Client: The target is a YrzI family small protein: MSLLFKFGLMKLSLESLERVKNDTENRIKDGLHSNNQTYIEDQTRKHQDILDELARRKQTTVVYTK

The starting nanobody, numbered sequentially along its chain, is: EVQLVESGGGLVQPGGSLRLSCAASGFSLFFAPMYWVRQAPGKGLEWVSEIRALTGTTKYPDSVKGRFTISRDNAKNTLYLQMNSLRPEDTAVYYCAKGLGSQAPGQYDYRGQGTLVTVSS

The two are predicted to dock like this:
Amino acid sequence: MSLLFKFGLMKLSLESLERVKNDTENRIKDGLHSNNQTYIEDQTRKHQDILDELARRKQTTVVYTK
Amino acid sequence: EVQLVESGGGLVQPGGSLRLSCAASGFSLFFAPMYWVRQAPGKGLEWVSEIRALTGTTKYPDSVKGRFTISRDNAKNTLYLQMNSLRPEDTAVYYCAKGLGSQAPGQYDYRGQGTLVTVSS
């Protein structure tokens, strides 16, 4: 997954970003049913980037202590 | 509407065990990072476990590592915290929280009402 994909996410409206998230989740479900591990791994990386962009846009309580 | 409902708290003696549950609705636990956090009387929130979205990789602070286990049942959309070898300092209100982001920067956007765990003789 490239820097171009991540940069593209930053340009999306919140509505579009959530739609892309839902589409990616459905693709992961489909990959699990078809046992296509490589496809699942690719979609999982996209899902992680989508979650990170959603987090970047929101303010949340930080409770992590390490 | 996202909802998180914790249960399973109670009074237990030191060295005892409890299992907490968190029923989630309005989203799938499989696709969200999830946390257990706790708040002792007069203190701030402290993270005590994490389970990552999809992979289910778990992480714990040193204070609970080896004693606490986070898990999920995706079919029931329920998160669990198994707490063993409980100590008086584990006394707190325990919350489950829906994370935001792909990693544990400690960000969350929803938290349940909490369940009280009291560890006392």

Consultant: Every structure and every change in binding discussed here is a computed prediction, not a measurement.

Client: What do the binder swaps G101M and S102T, both in CDR3, do in the first round?

Consultant: They bring a large predicted loss, so the starting design remains the incumbent. G101 lies lightly against the target's L51, D52 and A55, while S102 touches target Q48 and hydrogen-bonds to D52 through both backbone and side chain. The variant has no reliable pose. Methionine may crowd the helix where glycine fits, but threonine could share the blame.

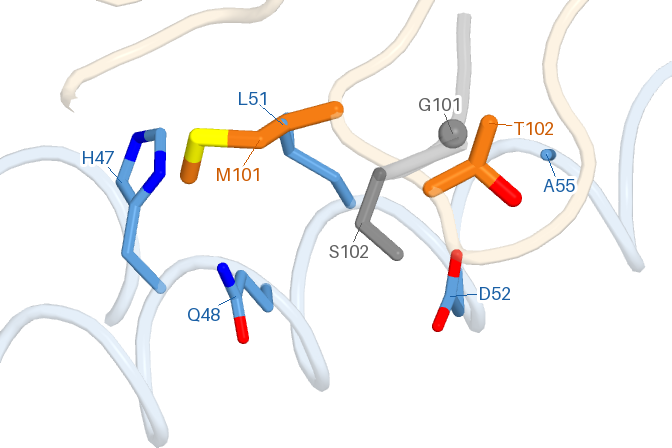
G101M and S102T laid onto the earlier pose near target Q48, L51, D52 and A55, with old side chains gray, new ones orange and target residues blue. In every panel, a dashed line is a polar contact in that particular model; a bond that most other predictions lack is treated as absent in the text.

Client: What about F31E in CDR1 together with G101Y?

Consultant: Predicted binding is far weaker, and neither is kept. The binder's F31 ring rests among target E25, I28, K29 and H47, and the variant cannot be placed with confidence. Glutamate would remove that hydrophobic surface and bring a negative charge near E25, while tyrosine adds bulk at 101. Either could be responsible.

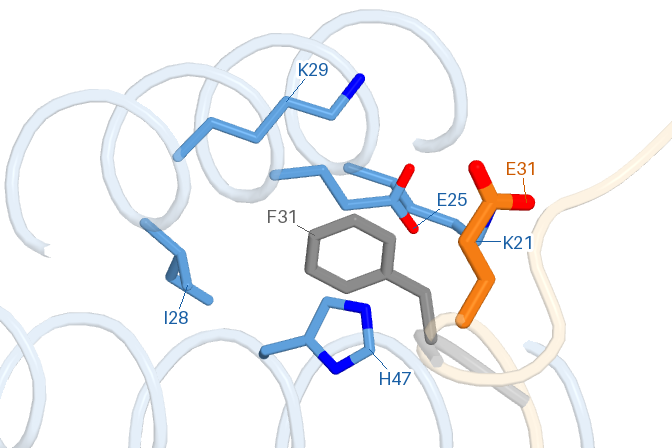
F31E laid onto the earlier pose beside target E25, I28, K29 and H47.

Client: How does R52L in CDR2 fare?

Consultant: Predicted binding is about the same, so the incumbent stays. The arginine only grazes target Q48, and leucine makes no lasting contact. Elsewhere the binder's W47, P61 and Q107 pick up contacts with target V63, T65 and T60, to no evident benefit.

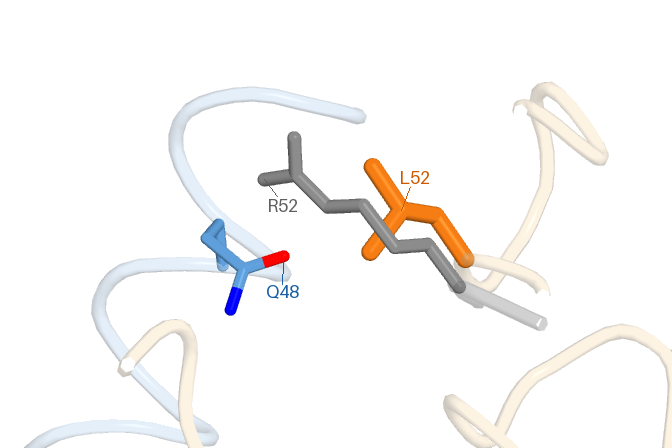
R52L beside target Q48.

Client: And P33A in CDR1?

Consultant: Expected affinity hardly moves, and proline stays. Alanine gives up a faint contact with target L51, while the binder's L100 gains one with target T60. The proline ring seems to contribute little here.

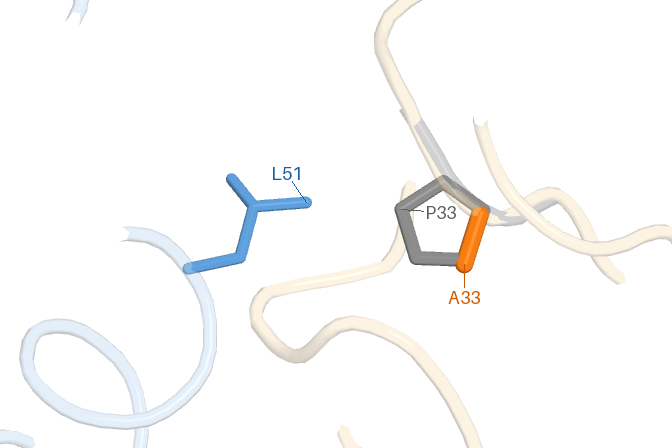
P33A beside target L51.

Client: The next round combines S28D in CDR1, L54V in CDR2 and S102G. What happens?

Consultant: Predicted binding is stronger, and all three enter the incumbent. D28 just reaches target K29, where serine had no stable contact. The shorter V54 still sits against target I28 and T44 but lets go of H47. G102 loses serine's side-chain contacts yet keeps the backbone hydrogen bond to target D52.

Toward the target's C-terminal tail, the binder's Y108 gains a backbone-to-backbone hydrogen bond with T61, and framework residues W47 and P61 meet target V63 and T65. Smaller side chains may let the binder settle differently, but no single swap can take the credit.

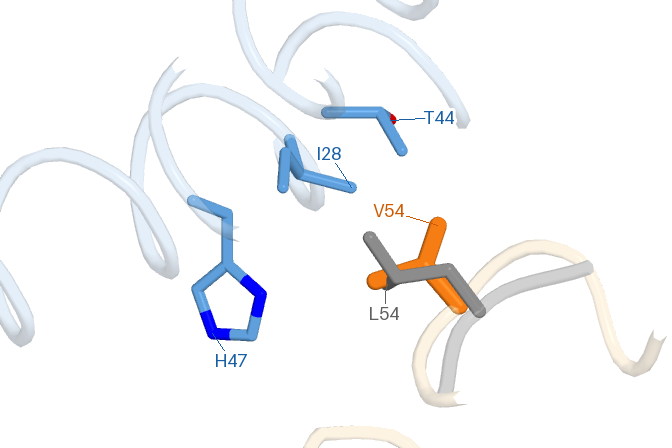
L54V with target I28, T44 and H47.

Client: What does F30I in CDR1 do to that design?

Consultant: It is expected to reduce affinity, so F30 stays. Phenylalanine leans on target L32, whereas isoleucine finds no steady partner. Both are hydrophobic, which suggests that the ring's reach or shape matters. A new salt bridge from binder D28 to target K29 does not make up the difference.

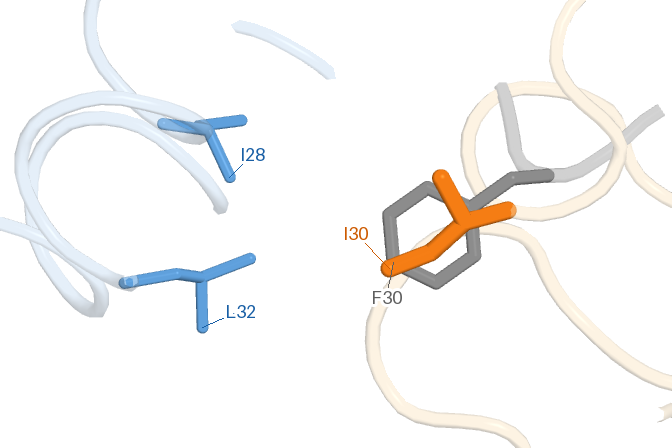
F30I with target I28 and L32.

Client: And F31M paired with V54Q?

Consultant: The predicted loss is large, and both are dropped. The binder's F31 and V54 both press on target I28, with V54 also covering T44, and no dependable pose emerges once they change. Methionine lacks the flat ring and glutamine is polar, so each could plausibly spoil this shared hydrophobic patch.

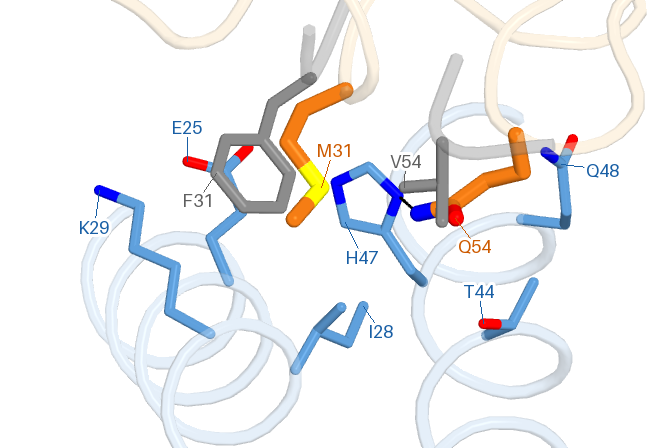
F31M and V54Q with target E25, I28, K29, T44 and H47.

Client: What comes of two tyrosines in CDR3, G101Y and Q107Y?

Consultant: Predicted binding is weaker, and the incumbent holds. For all its size, Y101 only skims target L51 and D52, losing glycine's light contacts with Q48 and A55. Y107 still lies against target T60 and V62 but lacks glutamine's hydrogen bond to T60. Framework contacts with target T65 also go, although binder D28 gains a salt bridge to K29. Neither ring appears to add useful packing.

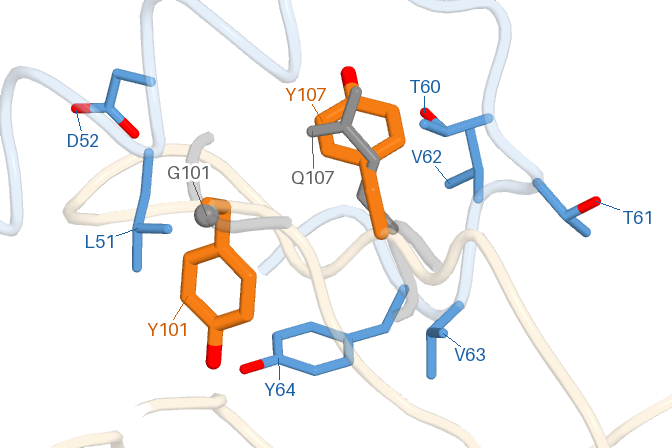
Q107Y and G101Y with target L51, D52, T60 and V62.

Client: Staying in CDR3, how about L100E, G102S and Y108F?

Consultant: Together they leave predicted binding essentially unchanged, and none is carried forward. E100 keeps leucine's contacts with target A55, K58 and T60 and adds a salt bridge to K58. S102 restores the touch on target Q48 and the side-chain hydrogen bond to D52. However, F108 loses tyrosine's hold on target T61 and V63, and the framework's L45 and W47 lose tail contacts. Gains along the helix may be cancelling losses at the tail.

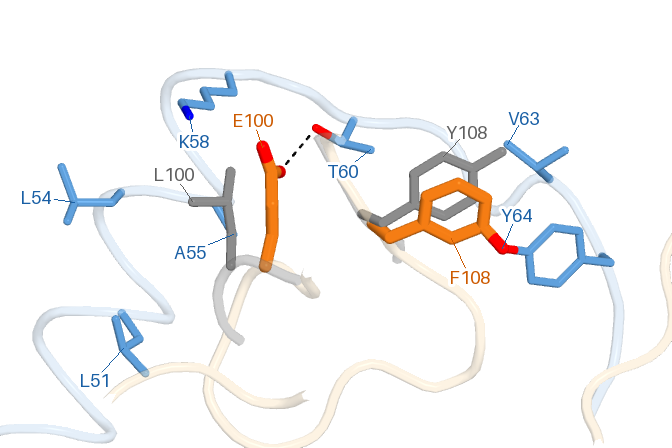
L100E and Y108F with target A55, K58, T60 and V63.

Client: What of F31Q, L100Y and G101M?

Consultant: They are expected to reduce affinity sharply, so all are discarded. With no trustworthy pose, the reasons are inferences. Glutamine replaces the ring lying on target I28 and H47 with a polar amide, while the other swaps enlarge CDR3 where it runs past target L51, A55 and K58.

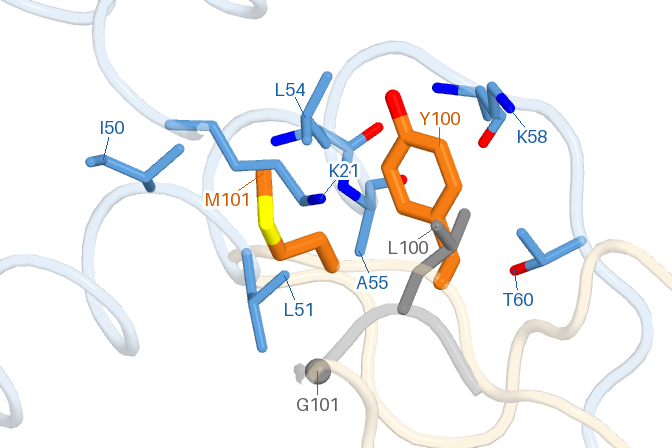
L100Y and G101M laid onto the earlier pose near target L51, A55, K58 and T60.

Client: And Q107V with Y108F?

Consultant: There is no clear predicted change, and the incumbent remains. V107 touches target Q59 instead of T60 and V62, F108 comes away from the target, and the framework loses contacts with target V63 and T65. Shedding so much at so little cost suggests that the tail contacts are secondary, which also weakens the idea that they offset a real gain from E100 and S102.

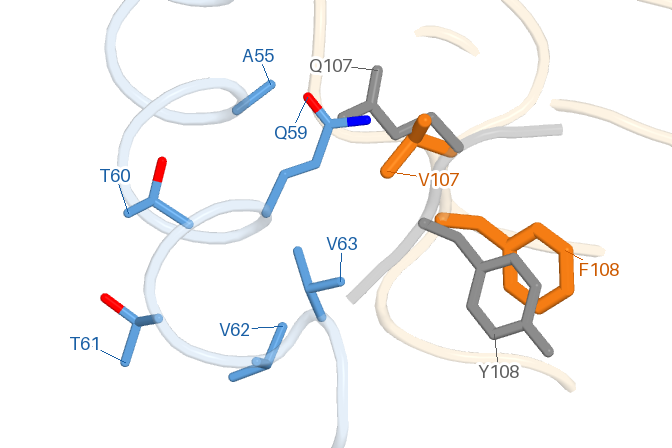
Q107V and Y108F with target Q59, T60, T61, V62 and V63.

Client: How does the round with G101Q and D109A, both in CDR3, turn out?

Consultant: Predicted binding is much weaker, and neither survives. Q101 makes only glancing contact with target L51, D52 and A55, and the pose shifts. D109 had brushed target K58 and T60, whereas A109 forms a backbone hydrogen bond with V63. Binder R111 now meets target V62, while the framework's L45 and W47 lose their tail contacts. A side chain at 101 may displace the loop, though losing the negative charge near K58 could matter too.

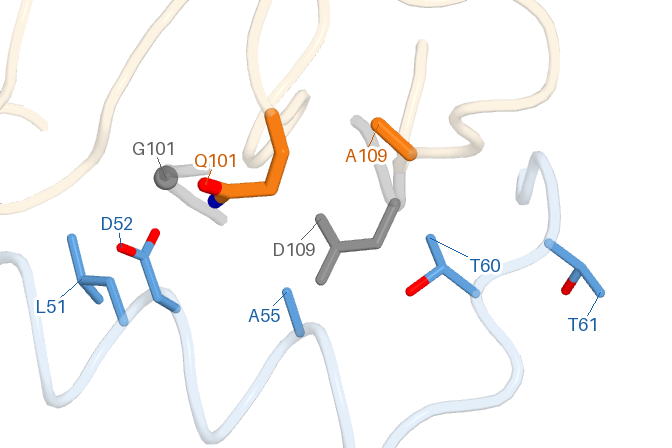
G101Q and D109A, with the old binder laid onto the new pose, near target L51, D52, A55 and T60.

Client: What does G102H do by itself?

Consultant: It gives a predicted gain and joins the incumbent. Histidine keeps the backbone hydrogen bond to target D52, and the neighbouring binder residue Q103 now rests against D52 too. Histidine shows no new contact of its own, so the explanation is incomplete. Replacing flexible glycine may steady the loop.

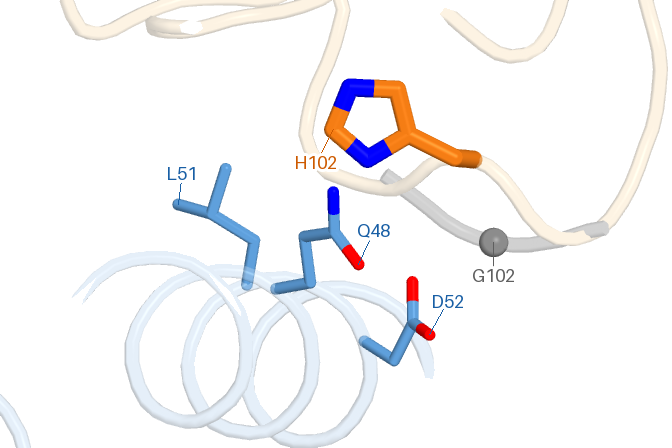
G102H with target Q48, L51 and D52.

Client: And H102S, back to the starting residue?

Consultant: Predicted binding is about level, so histidine stays. Serine preserves the backbone bond to target D52, adds a side-chain bond to it and touches Q48, while the binder's P33, P61 and Q103 lose contacts with target L51, T65 and D52. The position seems to accept either residue, with the backbone bond common to both.

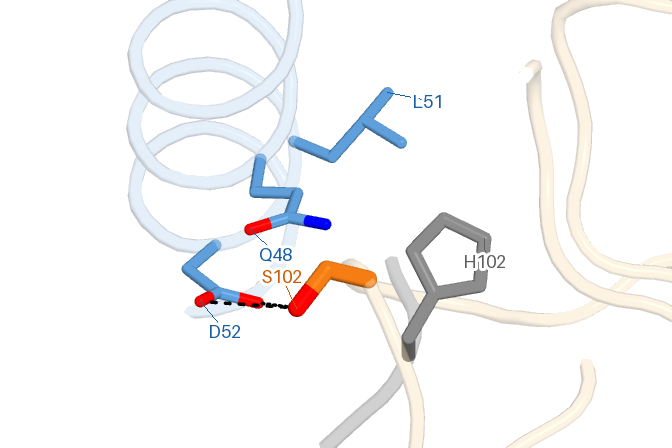
H102S with target Q48, L51 and D52.

Client: What is the effect of L100F?

Consultant: A predicted loss follows, and leucine is retained. Phenylalanine meets the same target residues, A55 and K58, but the framework's W47 and P61 part from target T65. Similar tail losses cost little in other rounds, so the contacts do not really explain this. The rigid ring may simply fit the helix less well.

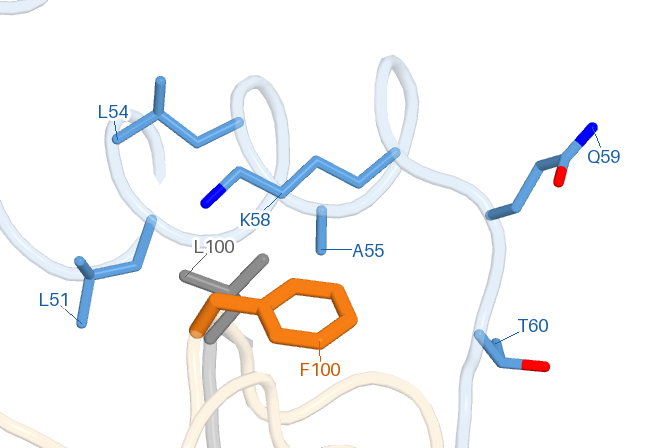
L100F with target L51, L54, A55 and K58.

Client: How about F30I, F31Y and D109I together?

Consultant: Expected affinity falls steeply, and the incumbent is unchanged. No convincing pose remains. F30I already costs something alone, where it loses target L32. Tyrosine would also push a hydroxyl into the site around target I28 and H47, and isoleucine removes a charge near target T60. The further damage cannot be divided between those two.

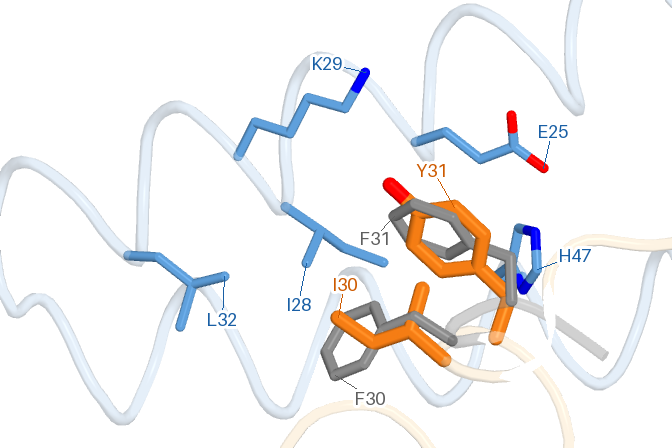
F31Y and F30I with target E25, I28, K29, L32 and H47.

Client: And F31I with the CDR2 swap T55L?

Consultant: That is a large predicted loss, so both are set aside. The model cannot settle on a binding mode. Binder T55 only brushes target T44, whereas F31 spans target E25, I28, K29 and H47. That makes the missing ring the likelier cause, although a clash from leucine cannot be excluded.

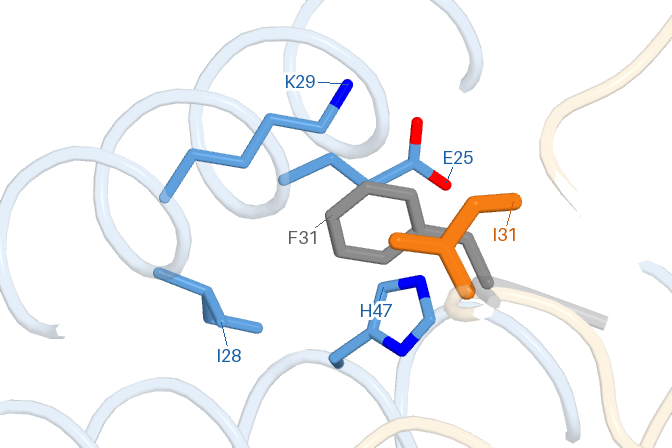
F31I with target E25, I28, K29 and H47.

Client: What happens with V54N and H102K?

Consultant: Predicted binding is far weaker, and neither is adopted. The variant's placement is uncertain. Asparagine would put a polar group where valine covers target I28 and T44, much as glutamine would. Lysine might seem a good partner for target D52, but the pair reveals nothing about its separate effect.

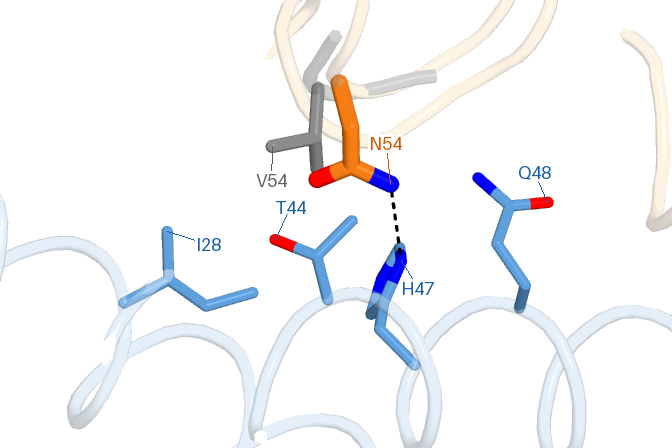
V54N with target I28, T44, H47 and Q48.

Client: What about D28E with R52L?

Consultant: The pair is expected to enhance affinity, and both enter the incumbent. D28 has no steady contact in the preceding design, while the longer E28 forms a salt bridge with target K29, despite approaching the like-charged E25. L52 gives up arginine's slight touch on target Q48, and binder H102 now lies against that residue. The framework contacts with target T65 disappear, as does the one between binder Q103 and target D52. R52L alone is neutral in an earlier design, which points toward glutamate's reach, but leucine may also help now that histidine occupies 102.

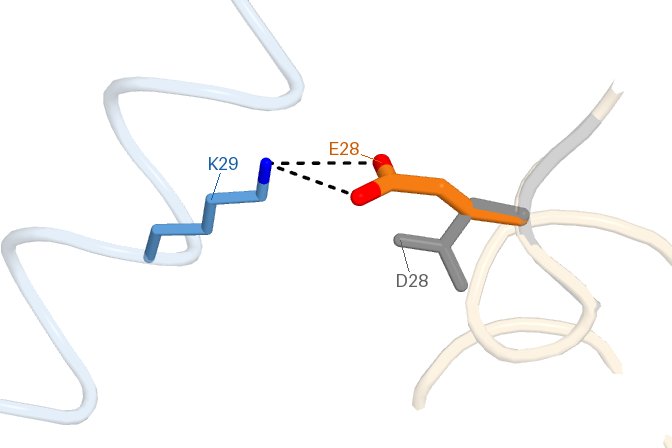
D28E beside target K29.

Client: Which design comes out best overall?

Consultant: This last incumbent, which differs from the start by S28E, R52L, L54V and S102H. Its predicted binding is far stronger than the starting design's, and its interface is modelled with confidence.

Its sequence is: EVQLVESGGGLVQPGGSLRLSCAASGFELFFAPMYWVRQAPGKGLEWVSEILAVTGTTKYPDSVKGRFTISRDNAKNTLYLQMNSLRPEDTAVYYCAKGLGHQAPGQYDYRGQGTLVTVSS

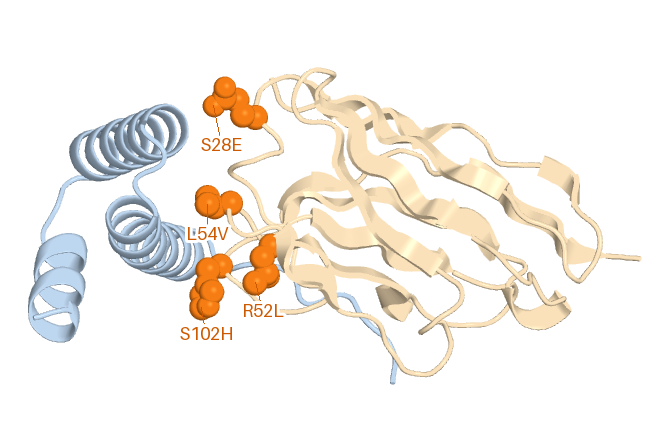
The whole final complex, with the target pale blue, the binder pale orange and the side chains that differ from the start as orange spheres.

Client: So what does this target want from a binder?

Consultant: The predictions favor hydrophobic cover around the target's I28 and L32. That means phenylalanine at binder positions 30 and 31 and a compact aliphatic residue such as valine at 54, with an acid at 28 long enough to reach target K29. In CDR3 they favor leucine at 100 against target A55 and K58, though glutamate appears tolerated, then glycine at 101, and histidine or serine at 102 with its backbone bonded to target D52. Binder positions 33 and 52 and the contacts with the target's tail look more forgiving.

They argue against isoleucine at 30 and an aromatic ring at 100. They also disfavor replacing F31, making 54 polar or adding bulk at 101. Those three warnings rest on combined swaps, but every variant carrying such a change shows a predicted loss.